Client: The target is holo-[acyl-carrier-protein] synthase from Bacilli: MIKGIGTDLVDIKRIEKAQKQRPDFANRVLTASEREAMEANSSWKRQMEFLSGRWAAKEAFAKALGTGIGLSLSFQDLEILNDQKGRPHLNTAAYSGKIFLSITHTDDYAQAFVVLEE

The starting minibinder is: SLRKEELALLRKLMKAAKKDGNWDLYENLKKLYLEVEEEIEEGDEEDDEVLSRFFPMELVEIFQEAEGLSEEEKEIFREFVEKYRRRQ

A model of the two together, with the target as the first chain:
Amino acid sequence: MIKGIGTDLVDIKRIEKAQKQRPDFANRVLTASEREAMEANSSWKRQMEFLSGRWAAKEAFAKALGTGIGLSLSFQDLEILNDQKGRPHLNTAAYSGKIFLSITHTDDYAQAFVVLEE
Amino acid sequence: SLRKEELALLRKLMKAAKKDGNWDLYENLKKLYLEVEEEIEEGDEEDDEVLSRFFPMELVEIFQEAEGLSEEEKEIFREFVEKYRRRQ
């Protein structure tokens, strides 16, 4: 049974602007393990695509759950790491059912789609 | 704009904290106020959804660590929480 669905589309330039304006932005969005994964990319462009993708995914999850991020759910409660086949998986204590996640981007936008199943 | 609403809220809370002599709360709110104000000056004057997403978490952290909250401060914070939830 589908419990929720969420999508988010974010302009990568807005994420890049946020990171420039607030040096700890990525630290607040990403877990330590996610930061390590982002920093493994050698180029700034790929790092911003990664950061934007994780932002969009966490926003999409919060929409699917129906809570939004800020009060009862934080970015740090959500961790998205790739498996050996490169597929992203979202780990969280905020939902015990199945979580389906897809992340994509163009040069300009990152988009994520989340389905919660029980 | 959302950022200007955040500044207005912080001014209201800072006024209440100052009236009560709760200087620790006042200084933490002022620090957040200056951060938001700087972000507005450096960014677009339109709402910036990205940075604004941190505001509720930052305000909650300030209130969770605060001691000696007045009833006025509690009510202002409660109204914010309800308004924020309705926007979600």

Consultant: Every structure here, and every effect of a sequence change, is inferred from computational prediction rather than measured.

Client: Relative to the starting design, would the binder substitutions Glu35 to Pro, Arg53 to Asp and Phe54 to Glu be expected to raise or lower binding?

Consultant: Lower it sharply, most likely. No reliable placement of the binder emerges. Originally, Glu35 and Arg53 form salt bridges with the target's Arg22 and Glu59, while Phe54 nestles among target residues including Phe25, Trp55 and Phe75. A helix-breaking proline, a reversed charge and an acid in a greasy site could each do harm. The starting design remains the template, the best so far on which each trial builds.

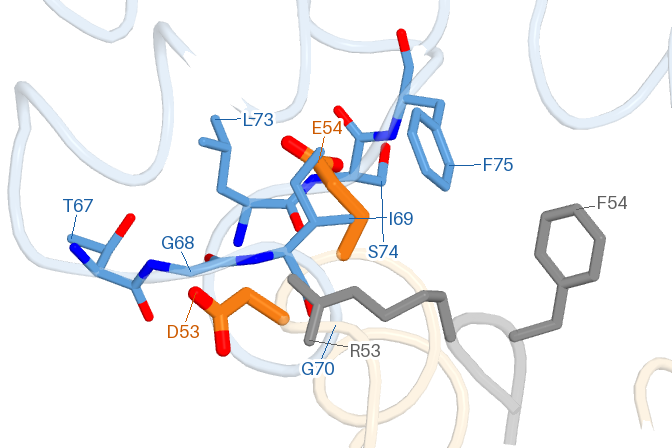
Phe54 to Glu and Arg53 to Asp are overlaid on the earlier pose near target Ile69 and Phe75, with old side chains gray, new ones orange and target residues blue. Only one of the repeated predictions is pictured each time, with dashes for its possible hydrogen bonds; the text counts only contacts that most of the models share.

Client: Does the variant with Glu38 to Lys and Pro56 to Val retain less predicted affinity than the template?

Consultant: No, it holds more, and becomes the template. Position 38 has no lasting target contact either way, and Val56 only grazes target Gly70 and Leu71, where proline rested against Gly70. The contacts don't explain the gain, though removing a proline may steady the binder's third helix.

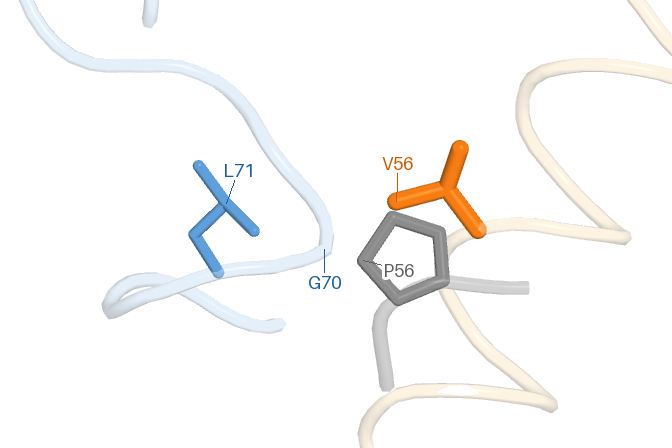
Pro56 to Val is shown beside target Gly70 and Leu71.

Client: What is the net effect on binding of Glu35 to Val with Glu49 to Pro?

Consultant: No net effect is predicted, so neither is kept. Val35 gives up the salt bridge to target Arg22, and Pro49 merely brushes target Arg14. That bridge appears dispensable.

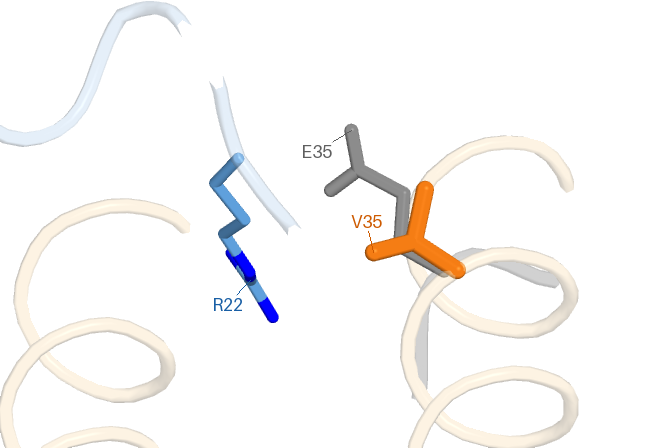
Glu35 to Val is shown beside target Arg22.

Client: Do Glu35 to Val, Leu51 to Met and Val60 to Ser leave binding intact?

Consultant: Yes, and they are predicted to improve it, so all three enter the template. Met51 keeps leucine's contact with target Ala18 and also reaches Arg22, which Val35 lies against too. Ser60 keeps target Gly70 but lets go of Leu71, now met by the binder's Phe77. Flexible methionine may fit the target's helix better, but no substitution is isolated here.

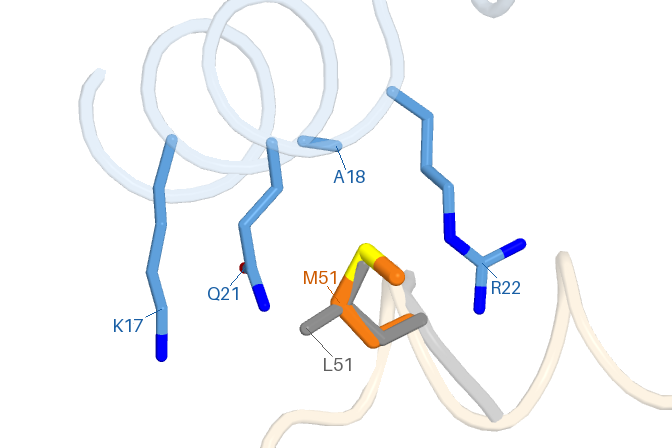
Leu51 to Met is shown with target Ala18, Gln21 and Arg22.

Client: Is Glu39 to Ser, Val50 to Trp and Ser60 to Leu a gain, a loss or neutral for binding?

Consultant: A large predicted loss, with no dependable bound arrangement. In the template, Val50 sits among the target's Arg14, Ile15, Phe25 and Trp55, where tryptophan may be too bulky. Losing Glu39's salt bridge to target Arg22, or crowding target Gly70 with leucine, could also contribute.

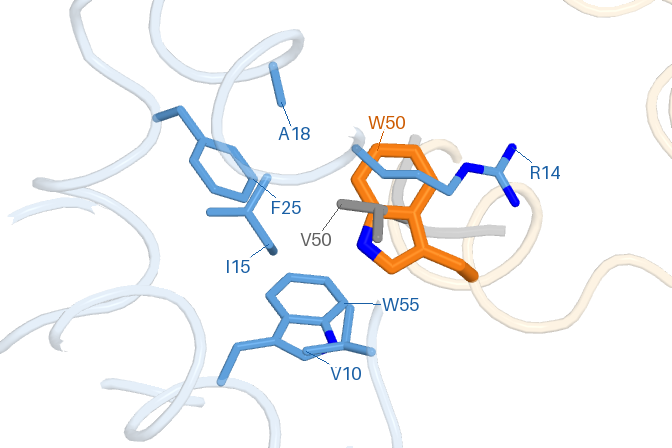
Val50 to Trp is shown among target Arg14, Ile15, Phe25 and Trp55.

Client: Would Val35 to Ala with Arg53 to Gln be expected to raise or lower binding?

Consultant: Neither; binding would likely be unchanged, and the template stands. Ala35 scarcely reaches target Arg22. Gln53 loses the salt bridge to target Glu59, yet still lies against Trp55 and hydrogen-bonds to the Ile69 backbone, suggesting that position 53 can do without a charge.

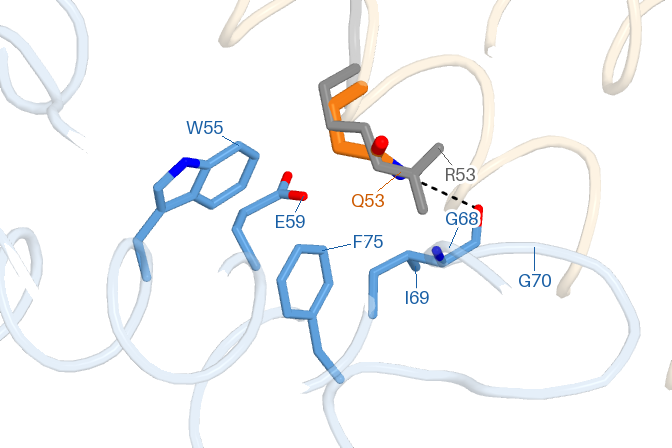
Arg53 to Gln is shown with target Trp55, Glu59 and Ile69.

Client: Does the variant with Asp47 to Thr and Phe54 to Ser retain less affinity than the template?

Consultant: Yes, it is predicted to retain less. Asp47 has only a glancing contact with target Arg14 to lose. Phe54, however, spans the target's Arg22, Phe25 and Arg28, whereas serine touches Phe25 and hydrogen-bonds to Arg22. That bond probably cannot replace a broad aromatic surface.

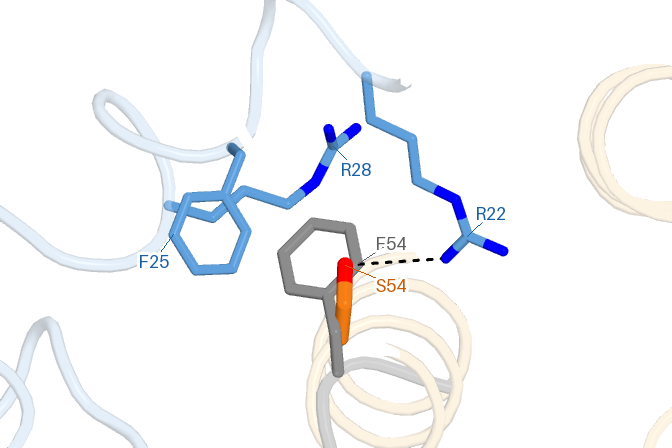
Phe54 to Ser is shown with target Arg22, Phe25 and Arg28.

Client: What is the net effect when the template takes Asp44 to Tyr and Phe63 to Leu?

Consultant: No net effect on modelled binding, and neither is carried forward. Tyr44 rests against target Lys17 and Gln21, replacing a salt bridge and a hydrogen bond, while Leu63 meets target Leu71 more fully than phenylalanine does. Added packing may offset the lost polar contacts.

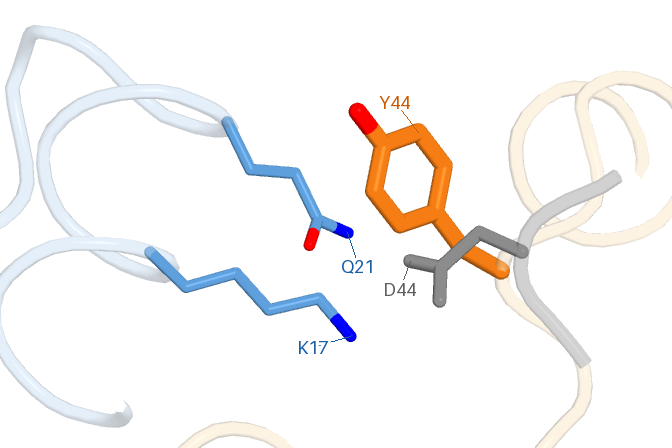
Asp44 to Tyr is shown beside target Lys17 and Gln21.

Client: Do Glu39 to Gln, Val50 to Met and Glu58 to Gly leave binding intact?

Consultant: No, they are predicted to impair it severely. Both glutamates lose their salt bridges to target Arg22, and position 58 also loses one to Arg28. Met50 keeps valine's neighbours, so the missing acids are plausible causes, although glycine may also loosen the helix and methionine's extra length may be unwelcome.

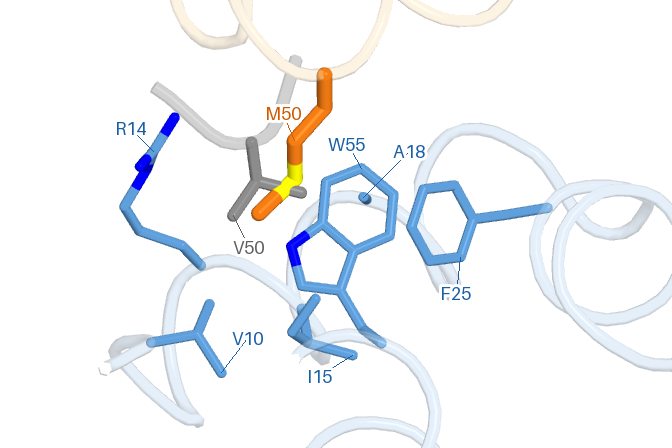
Val50 to Met is shown among target Arg14, Ile15, Phe25 and Trp55.

Client: Label Asp48 to Gly with Arg53 to His as gain, loss or neutral.

Consultant: A loss in predicted binding. Gly48 forfeits salt bridges to target Arg14 and Lys17, and the binder's Glu46 loses Arg14 as well. His53 hydrogen-bonds to target Glu59 in place of a salt bridge and no longer holds the Ile69 backbone. Either substitution could be responsible.

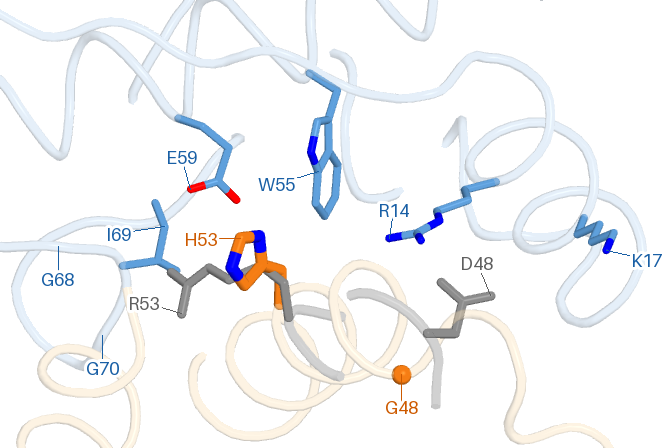
Arg53 to His and Asp48 to Gly are shown with target Arg14, Lys17, Trp55 and Glu59.

Client: Relative to the template, would Glu39 to Arg and Arg53 to Val raise or lower binding?

Consultant: Lower it, according to the prediction. Arg39 puts a positive charge beside target Arg22, presumably turning attraction into repulsion. Val53 still touches target Trp55 and Glu59, but its side chain can form neither the salt bridge nor the hydrogen bond to the Ile69 backbone.

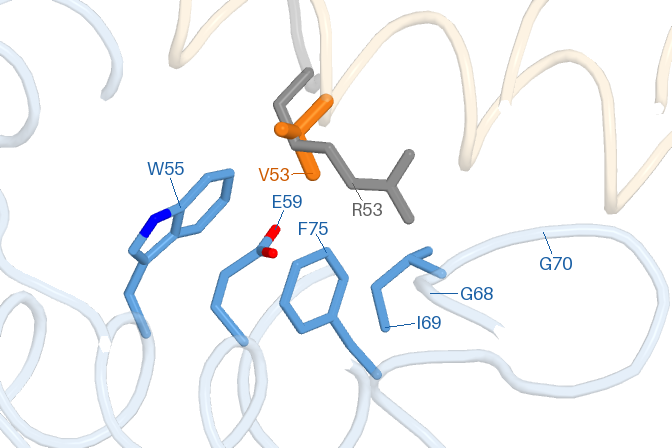
Arg53 to Val is shown with target Trp55, Glu59 and Phe75.

Client: Does the variant with Arg53 to Gln and Gln64 to Arg retain less affinity?

Consultant: No, it is predicted to hold more, and becomes the template. Gln53 preserves the hydrogen bond to target Ile69. Arg64 bonds to the backbone of both target Gly70 and Leu71, where glutamine reached only Leu71, and the binder's Arg85 gains contacts with Gly68 and Ile69 in the same target loop. Since Gln53 was neutral alongside Ala35, Arg64, with its length and several hydrogen-bond donors, is the likelier contributor.

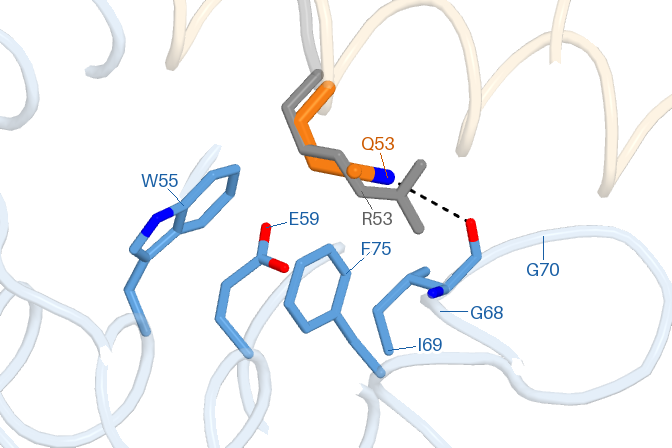
Arg53 to Gln is shown with target Trp55, Glu59, Ile69 and Gly70.

Client: What is the net effect of Asp44 to Leu, Val50 to Trp and Arg85 to Tyr?

Consultant: A large net loss in predicted binding. The binder shifts, with Trp50 reaching target Val10 but leaving Phe25, as though the ring cannot fit where valine does. Leu44 drops the polar contacts with target Lys17 and Gln21, and Tyr85 drops the bonds to the backbone of target Thr67 and Ile69, so the blame may be shared.

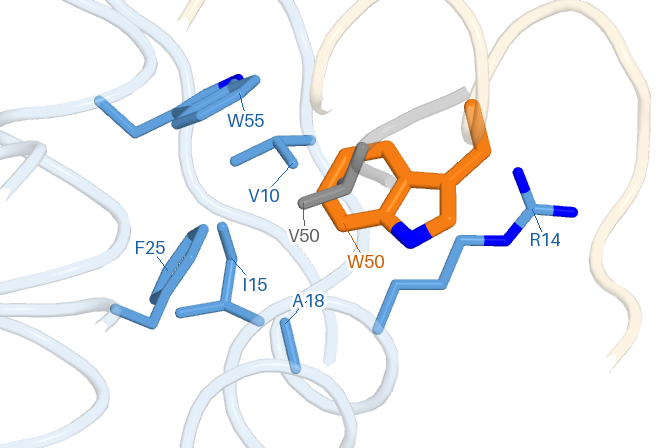
Val50 to Trp is shown among target Val10, Arg14, Ile15 and Trp55.

Client: Do Glu49 to Pro and Glu73 to Ala leave binding intact?

Consultant: Yes, essentially untouched in the prediction, and the template stays. Neither glutamate has a persistent target partner, which may be why they are expendable. Pro49 adds a contact with target Arg14 to no evident benefit.

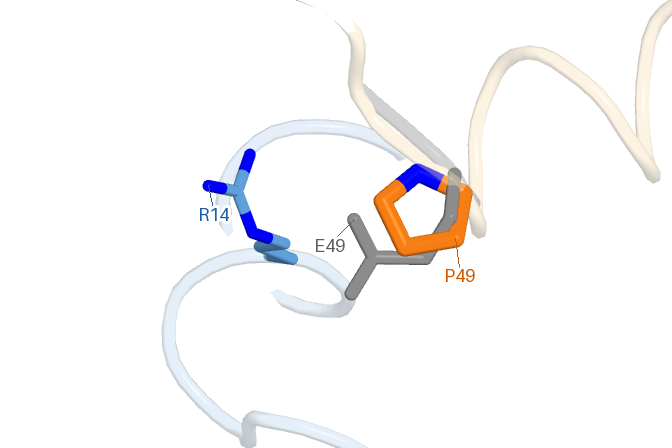
Glu49 to Pro is shown beside target Arg14.

Client: Is Met51 to Arg with Arg64 to Asn a gain, a loss or neutral?

Consultant: A loss in computed binding. Arg51 abandons methionine's contacts with target Ala18 and Arg22, perhaps repelled by that basic surface. The shorter Asn64 only skims target Leu71 and loses both backbone hydrogen bonds.

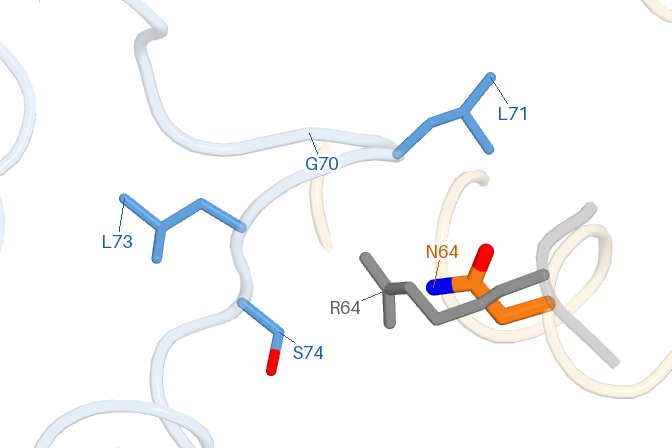
Arg64 to Asn is shown near target Gly70 and Leu71.

Client: Would Asp48 to Ala and Phe54 to Glu be expected to raise or lower binding?

Consultant: Lower it greatly, most likely. The prediction finds no convincing way to seat the binder. Alanine cannot keep Asp48's salt bridges to target Arg14 and Lys17, and glutamate removes the ring lying against target Phe25. Despite the target arginines nearby, position 54 seems to need hydrophobic bulk, though it never changes alone in these comparisons.

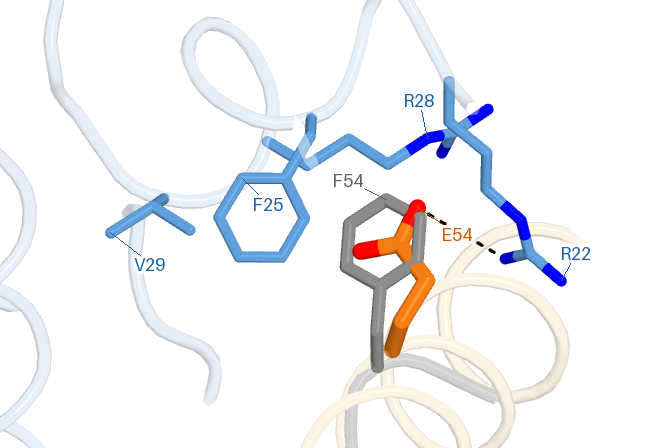
Phe54 to Glu is shown with target Arg22, Phe25, Arg28 and Val29.

Client: Does the variant with Glu58 to Arg and Phe77 to Val retain less affinity than the template?

Consultant: Yes, it is expected to retain less. Arg58 loses the salt bridge to target Arg22 and sits against the like-charged Arg28. Val77 still contacts target Leu71, so the charge reversal is the stronger suspect. The binder's Gln53 and Arg85 also lose their bonds to target Ile69.

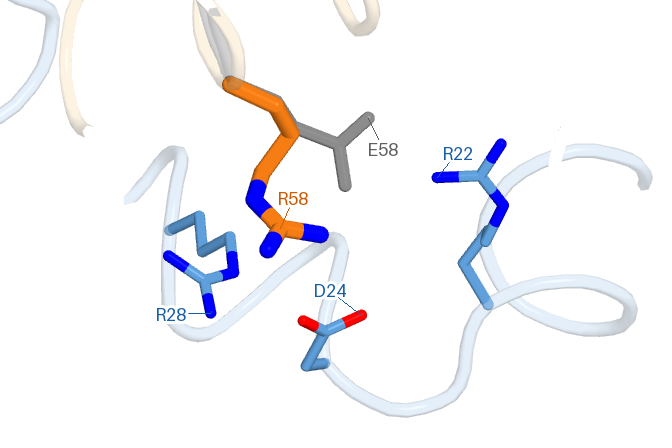
Glu58 to Arg is shown with target Arg22, Asp24 and Arg28.

Client: What is the net effect of Glu46 to Phe with Arg64 to Asp?

Consultant: A net loss in predicted binding. Neither new residue keeps hold of the target. Phe46 gives up the salt bridge to target Arg14, and aspartate lacks the reach and the donors that arginine offers the backbone of target Gly70 and Leu71. A new bond from the binder's Ser60 to Gly70 apparently doesn't compensate.

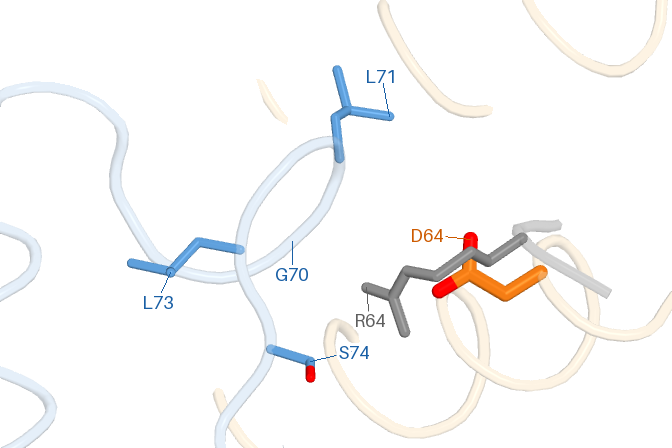
Arg64 to Asp is shown near target Gly70 and Leu71.

Client: Label the trial of Val50 to Tyr with Arg64 to Asn as gain, loss or neutral.

Consultant: A large loss in predicted binding. Tyr50 reaches target Val10 and the Asp11 backbone but leaves Phe25, and the binder's Glu46 and Asp48 lose salt bridges to target Arg14 and Lys17, respectively. Asn64 again loses its backbone bonds. The earlier Asn64 trial fares less badly, which suggests that the bulky tyrosine adds harm.

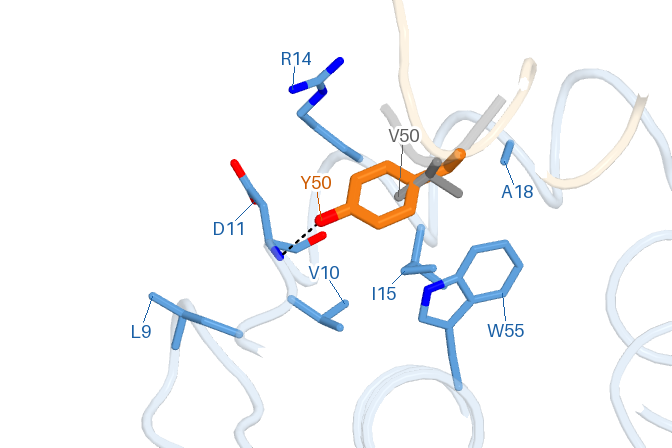
Val50 to Tyr is shown among target Val10, Asp11, Arg14, Ile15 and Trp55.

Client: Which design comes out best overall?

Consultant: The current template, whose predicted binding is far better than the starting design's. It carries Glu35 to Val, Glu38 to Lys, Leu51 to Met, Arg53 to Gln, Pro56 to Val, Val60 to Ser and Gln64 to Arg.

Its sequence is: SLRKEELALLRKLMKAAKKDGNWDLYENLKKLYLVVEKEIEEGDEEDDEVMSQFFVMELSEIFREAEGLSEEEKEIFREFVEKYRRRQ

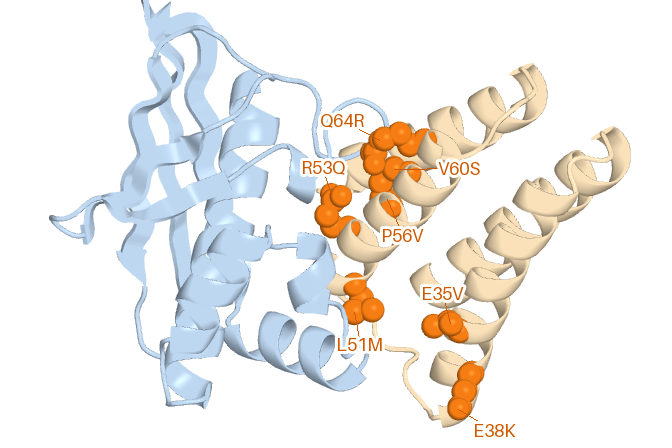
The whole final complex is shown with the target pale blue, the binder pale orange and side chains that differ from the start as orange spheres.

Client: What does this target want from a binder?

Consultant: The predictions favor a hydrophobic centre on the binder's third helix: a compact Val50 against target Ile15, Phe25 and Trp55, a flexible Met51 over target Ala18 and Arg22, and an aromatic Phe54 against target Phe25. Around it they favor acids facing the target's basic residues, with Asp44, Glu46 and Asp48 toward Arg14 and Lys17, and Glu39, Glu58 and Glu61 toward Arg22 and Arg28. The target loop from Thr67 to Leu71 suits long hydrogen-bond donors, namely Gln53, Arg64 and Arg85, with hydrophobic side chains at binder positions 63 and 77 covering Leu71.

Because the substitutions come in groups, each preference is an inference. With that caution, the predictions argue against enlarging position 50, making 54 small or acidic, placing positive charge at 39, 51 or 58, stripping acids from 46 or 48, and putting side chains at 53, 64 or 85 that cannot hydrogen-bond to the target loop's backbone.